User: The site on copper resistance protein C from Methylococcaceae mixes hydrophobic side chains with long, positively charged ones across its strands and loops. How can an antibody Fv cover such a surface when burying charge is costly?

The target sequence is: MSPLIPSLTLVLAGLTGTAEAADDGMLTAPDPFLARKVDTPVHLAHAILVKAIPDRDATITDAPEEILLTFNEGVGNDFLALAVVDGEGKRVDNHDARLDFTDRSKLRTSVSRLTPGRYMVRYRVLSADGHVVSGKYFFQVQNP

The starting Fv is: VH: QITLKESGPTLVKPTQTLTLTCTVSGFSLTSYSVHWIRQPPGKALEWLGVINSKDNKGYNAAFMSRLTITKDNSKNQVVLTMNNMDPVDTATYYCARSLDFTYSFDYWGQGTLVTVSS VL: DIQMTQSPSSLSASVGDRVTITCKASQDIRFFLAWYQQKPGKAPKLLIYDASNRYTGVPDRFSGSGYGTDFTFTISSLQPEDIATYFCQQSFEFPLTFGQGTKLEIK

Expert: Comparing each candidate with the best design so far offers clues. All structures here are computed, and each effect on binding is judged from a model's assessment of the interface, with nothing measured. HC and LC denote the binder's heavy and light chains, each numbered sequentially.

User: What about HC T102V in CDR-H3 with LC D50S in CDR-L2? The start has no reliable placement on the target, so the old contacts are unknown.

Expert: The pair is a predicted loss. It removes a hydroxyl and a negative charge, but this candidate cannot be placed reliably either, so contacts offer no explanation.

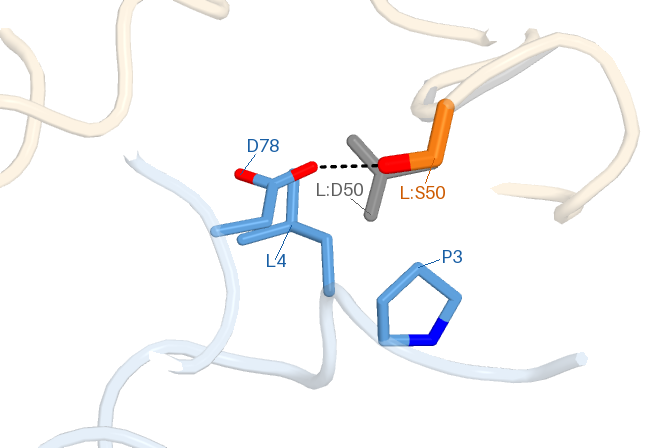
LC D50S is shown near target Pro3, Leu4 and Asp78, with the old binder laid onto the new pose, the old side chain gray, the new one orange and target residues blue. Each close-up shows one of several predicted models, with close polar atoms joined by dashes; the discussion ignores those that don't recur across predictions.

User: HC F101D swaps a CDR-H3 ring, its contacts also unknown, for an acid. What happens?

Expert: Computed binding goes down. The position may prefer an aromatic residue, though without a dependable pose that is a guess.

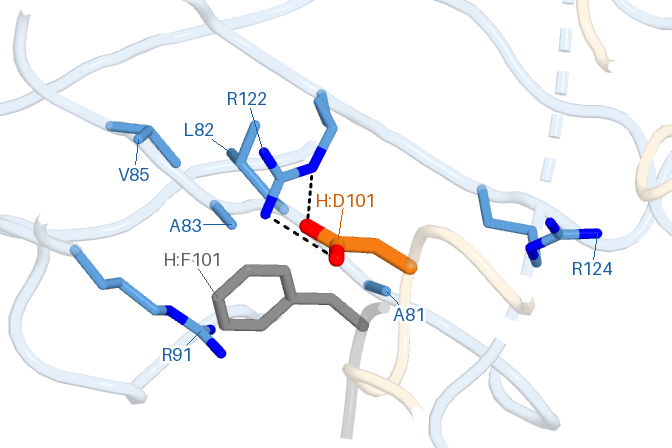
HC F101D is shown with target Ala83, Val85, Arg91, Arg122 and Arg124.

User: And LC F31S, replacing a CDR-L1 phenylalanine with no established partner?

Expert: Predicted affinity rises, and the mutation is carried forward. The complex now has a defined pose, with LC Ser31 hydrogen bonding to target Lys136. A small hydroxyl group probably suits that charged neighbor better than a bulky ring.

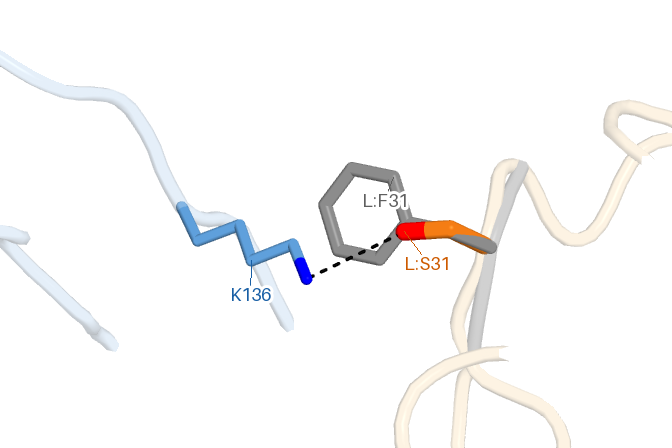
LC F31S is shown beside target Lys136, with the old binder laid onto the new pose.

User: HC Asn52 in CDR-H2 rests against target Phe79, and LC Ser31 bonds to target Lys136. How do HC N52L and LC S31N fare together?

Expert: They bring a large predicted loss, with no trustworthy pose. Asparagine may fit poorly where serine meets the lysine, or leucine may disturb CDR-H2. The two effects cannot be separated.

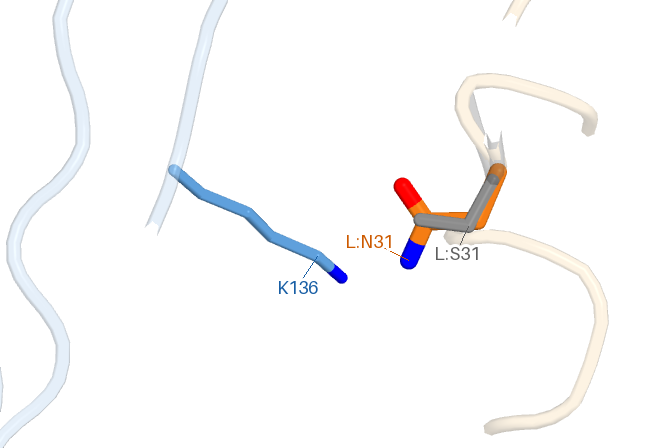
LC S31N is shown beside target Lys136, overlaid on the earlier design's pose.

User: HC Phe101 lies against target Ala83 and Arg122, with a backbone hydrogen bond to that arginine. What does HC F101Y do?

Expert: It is favored by the calculation and joins LC Ser31 in the best design so far. Tyrosine keeps those contacts and also reaches target Val85 and Arg91, while HC Thr102 now meets target Arg122. The hydroxyl likely extends the ring's coverage of the strands while tolerating the charges nearby.

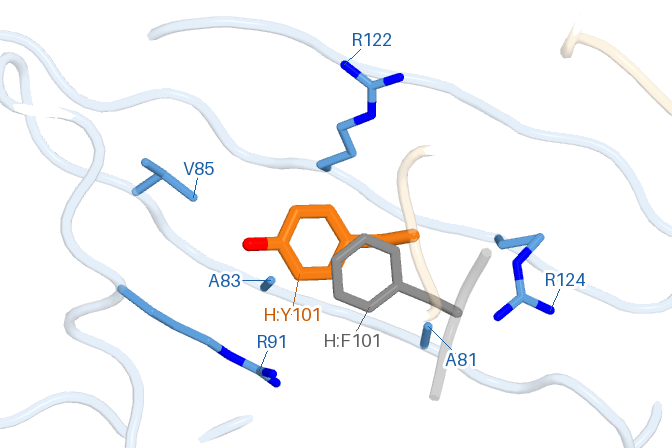
HC F101Y is shown with target Ala83, Val85, Arg91 and Arg122.

User: Next door, HC Asp100 makes a backbone hydrogen bond to target Arg124. What about HC D100E?

Expert: Predicted affinity is lower. The bond is gone, and glutamate only grazes target Ala81 and Arg124. Since the charge is unchanged, the shorter aspartate may matter for holding the loop's shape.

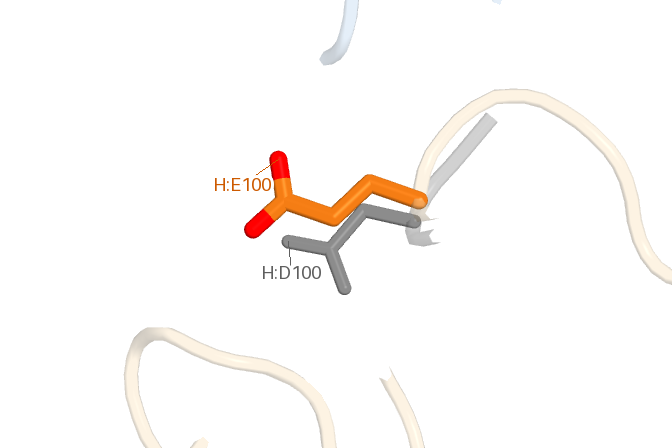
HC D100E is shown with the old binder laid onto the new pose and no target residue close enough to draw.

User: HC Val50 in CDR-H2 touches target Phe79. How does HC V50F do?

Expert: Computed binding drops sharply, and the model cannot settle on a pose. Valine probably already fills the space beside target Phe79, leaving no room for another ring.

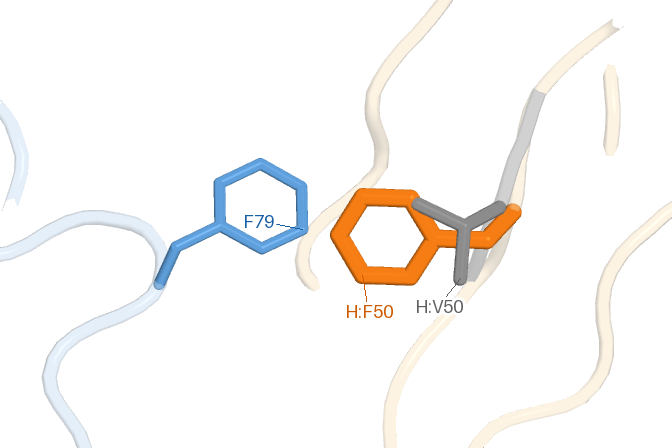
HC V50F is shown beside target Phe79, overlaid on the earlier design's pose.

User: In CDR-L1, LC Asp28 has no consistent contact, while LC Phe32 covers target Arg122, Ser134, Gly135 and Lys136. What follows from LC D28T with LC F32L?

Expert: The calculation strongly disfavors the pair, and no reliable pose remains. Losing the ring's broad contact is a plausible cause, although LC Asp28 could also support the loop.

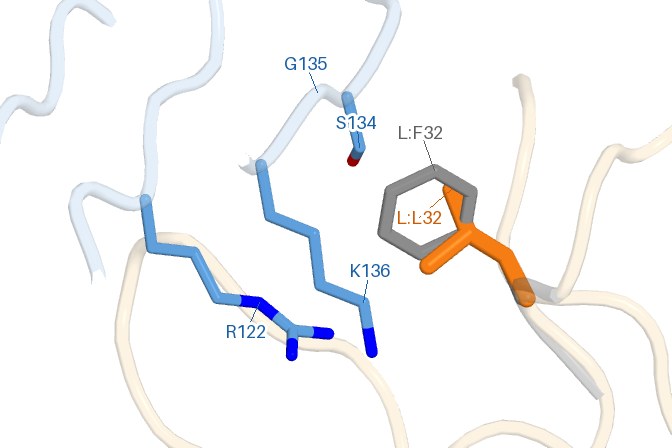
LC F32L is shown with target Arg122, Ser134, Gly135 and Lys136, overlaid on the earlier design's pose.

User: HC Lys57 just brushes target Phe79, as LC Gln27 does target His46. What about HC K57Y with LC Q27F?

Expert: Predicted affinity falls. Each ring makes the same glancing contact as the residue it replaces, so the added bulk gains no real packing. The contacts do not explain the decline.

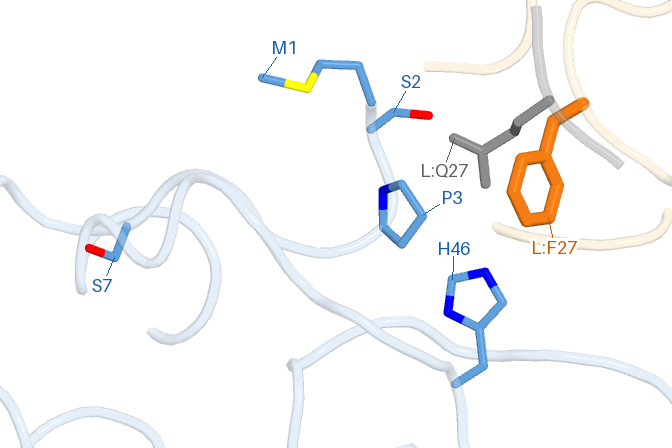
LC Q27F is shown near target Met1, Ser2, Pro3, Ser7 and His46.

User: What does LC F32L do alone, replacing the ring over target Arg122 and Ser134 through Lys136?

Expert: It is a predicted loss. The pose shifts, leucine retains only target Ser134, and LC Ser91 loses its backbone hydrogen bond to that residue. Leucine seems to give up the ring's coverage without offering a polar interaction in return. The steeper fall alongside LC D28T suggests that mutation adds its own cost.

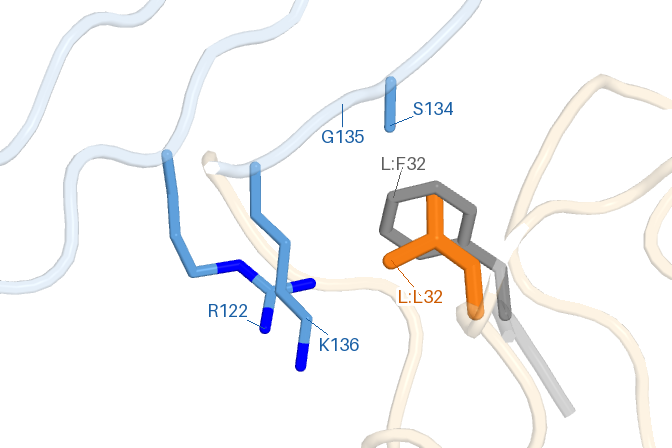
LC F32L is shown with target Arg122, Ser134, Gly135 and Lys136.

User: Back at HC Asp100, with its backbone bond to target Arg124, how does HC D100Y fare?

Expert: Predicted affinity is far lower, and the binder's placement becomes uncertain. Together with the glutamate result, this suggests that the loop needs a compact residue here.

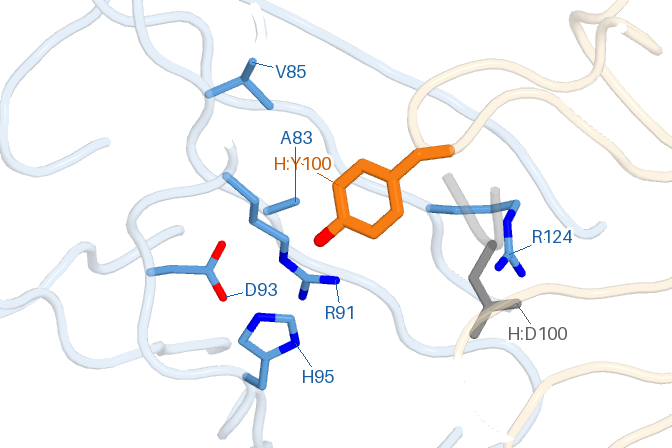
HC D100Y is shown near target Arg91, Asp93, His95 and Arg124, overlaid on the earlier design's pose.

User: LC Gln27 only skims target His46. What about LC Q27H?

Expert: Computed binding is about the same, so glutamine stays. The new histidine has no persistent target contact, as might be expected at the rim of an interface.

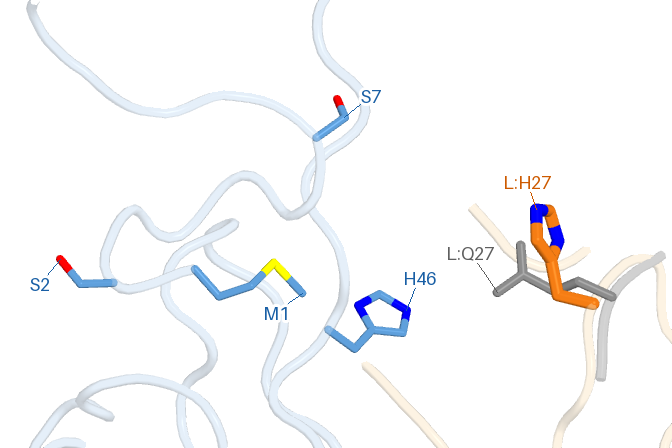
LC Q27H is shown near target Met1, Ser2, Ser7 and His46.

User: And LC Q27L, putting a hydrophobic residue at that same light contact?

Expert: Predicted affinity is essentially unchanged, and glutamine again stays. Leucine finds no steady partner, so this position appears to contribute little.

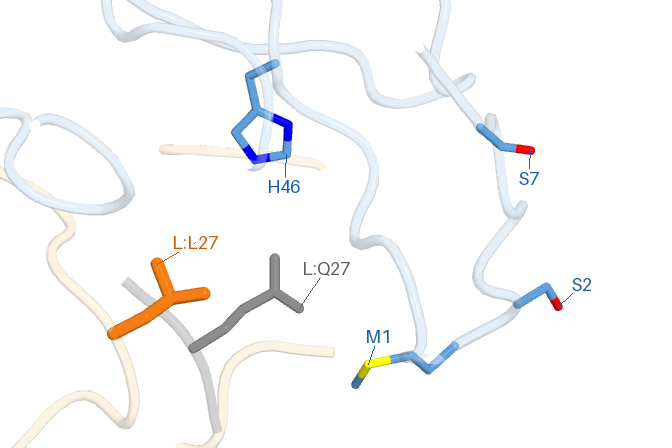
LC Q27L is shown near target Met1, Ser2, Ser7 and His46.

User: HC Tyr101 spans target Ala83, Val85, Arg91 and Arg122. LC Phe92 in CDR-L3 leans on target His46 and pairs backbones with target Ser134. What happens with HC Y101E and LC F92T?

Expert: The result is a large predicted loss, without a credible pose. Both mutations remove rings that sit against the target, so either could be responsible. The earlier HC F101D result hints that an acid is a poor substitute at HC position 101, despite the nearby arginines.

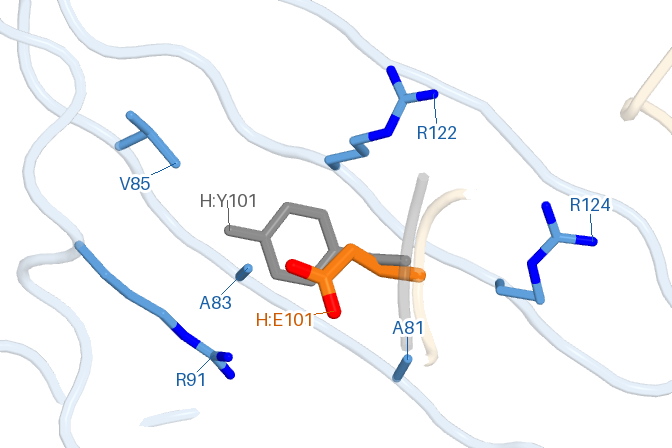
HC Y101E is shown with target Ala83, Val85, Arg91, Arg122 and Arg124.

User: LC Glu93 hydrogen bonds to target His46 and lies against target His131. How about LC E93I?

Expert: Computed binding goes down steeply, and no dependable pose emerges. Isoleucine's side chain cannot accept a hydrogen bond, and its branched shape may fit poorly by these histidines.

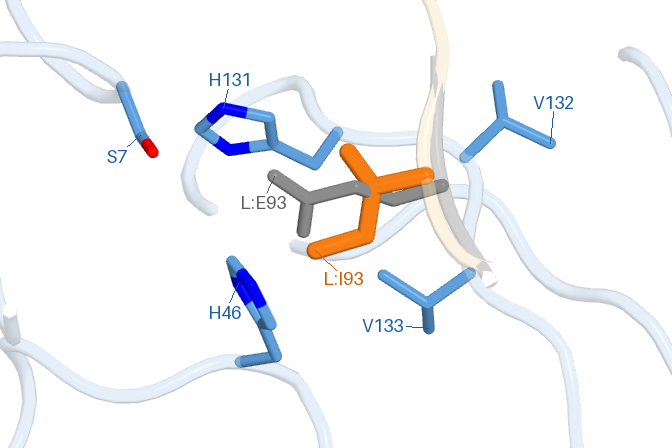
LC E93I is shown with target His46, His131, Val132 and Val133, overlaid on the earlier design's pose.

User: LC Phe32 covers target Arg122 and Ser134 through Lys136, while LC Phe94 contacts target Phe79 and Val132. What do LC F32D and LC F94L do together?

Expert: They give a predicted gain, and both are carried forward. In a shifted pose, LC Asp32 forms a salt bridge with target Arg122 and a hydrogen bond to target Ser134. LC Leu94 keeps both hydrophobic contacts and adds a backbone-to-backbone hydrogen bond with target Val132.

Elsewhere, HC framework residue Met64 meets target Val11, HC Thr102 hydrogen bonds to target Arg122, and the LC Phe92 backbone bonds to target Arg124. HC Asn52 leaves target Phe79, and LC Ser91 loses its bond to target Ser134. Charge pairing and a closer backbone approach may outweigh those losses, but neither mutation can be credited alone.

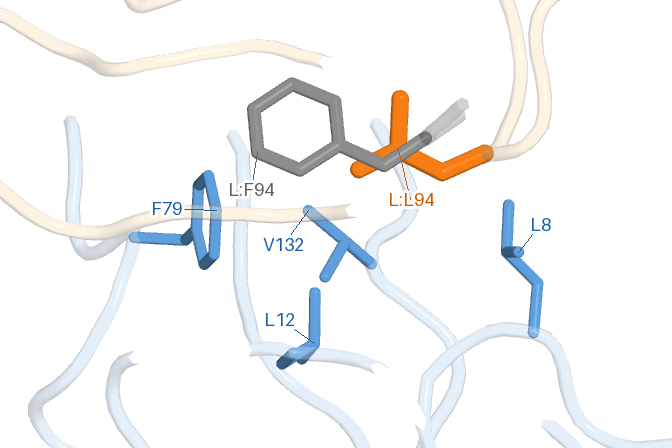
LC F94L is shown with target Leu8, Leu12, Phe79 and Val132.

User: LC Asp32 now engages target Arg122 and Ser134, and LC Glu93 contacts target His46, His131 and Val133. What about LC D32F with LC E93S?

Expert: That candidate is heavily disfavored by the calculation and adopts a different pose. LC Phe32 lies over target Ser134, Gly135 and Lys136, while LC Ser93 keeps only target Val133. Losing both the salt bridge and the histidine contacts is the likely cause, though their shares are unknown.

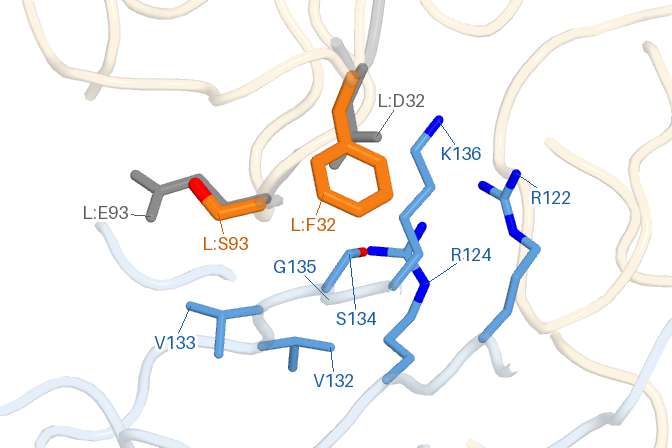
LC E93S and LC D32F are shown with target Arg122, Arg124 and Val132 through Lys136.

User: Which design ranks highest overall?

Expert: The one carrying HC F101Y with LC F31S, F32D and F94L. Its predicted binding is far better than the start's, and its interface is confidently modelled.

Its sequence is: VH: QITLKESGPTLVKPTQTLTLTCTVSGFSLTSYSVHWIRQPPGKALEWLGVINSKDNKGYNAAFMSRLTITKDNSKNQVVLTMNNMDPVDTATYYCARSLDYTYSFDYWGQGTLVTVSS VL: DIQMTQSPSSLSASVGDRVTITCKASQDIRSDLAWYQQKPGKAPKLLIYDASNRYTGVPDRFSGSGYGTDFTFTISSLQPEDIATYFCQQSFELPLTFGQGTKLEIK

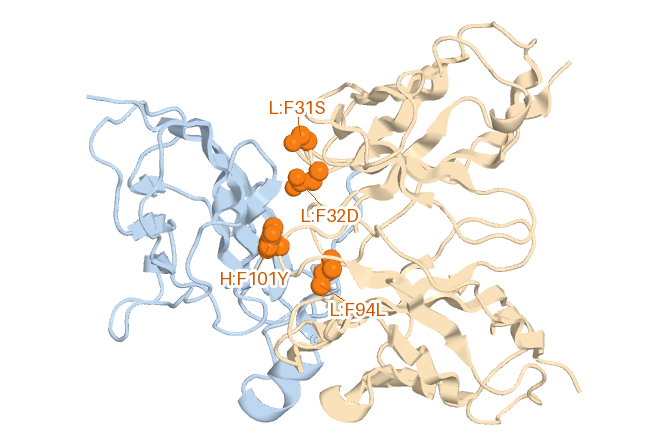
The whole final complex shows the target in pale blue and the binder in pale orange, with side chains that differ from the start as orange spheres.

User: What does this target want from a binder?

Expert: The predictions favor small polar and acidic residues facing target Arg122 and Lys136. LC Asp32 pairs with the arginine, LC Ser31 bonds to the lysine, and LC Asp50 forms salt bridges with both. In CDR-H3 they favor aromatic coverage, with HC Tyr101 on target Ala83 and Arg122 and HC Tyr103 on target Arg124, flanking the hydrogen-bonding HC Thr102.

Target Phe79 is best served by moderate aliphatic residues, HC Val50 and LC Leu94, with HC Asn56 bonding to neighboring target Asp78. CDR-L3 supplies backbone bonds to target Arg124, Val132 and Ser134, while LC Phe92 and Glu93 bring a ring and a hydrogen bond acceptor to target His46.

The predictions argue against enlarging HC Val50 or Asp100, placing an acid at HC position 101, using leucine at LC position 32, or giving up LC Glu93. LC position 27, at the rim, accepts histidine or leucine with no predicted benefit.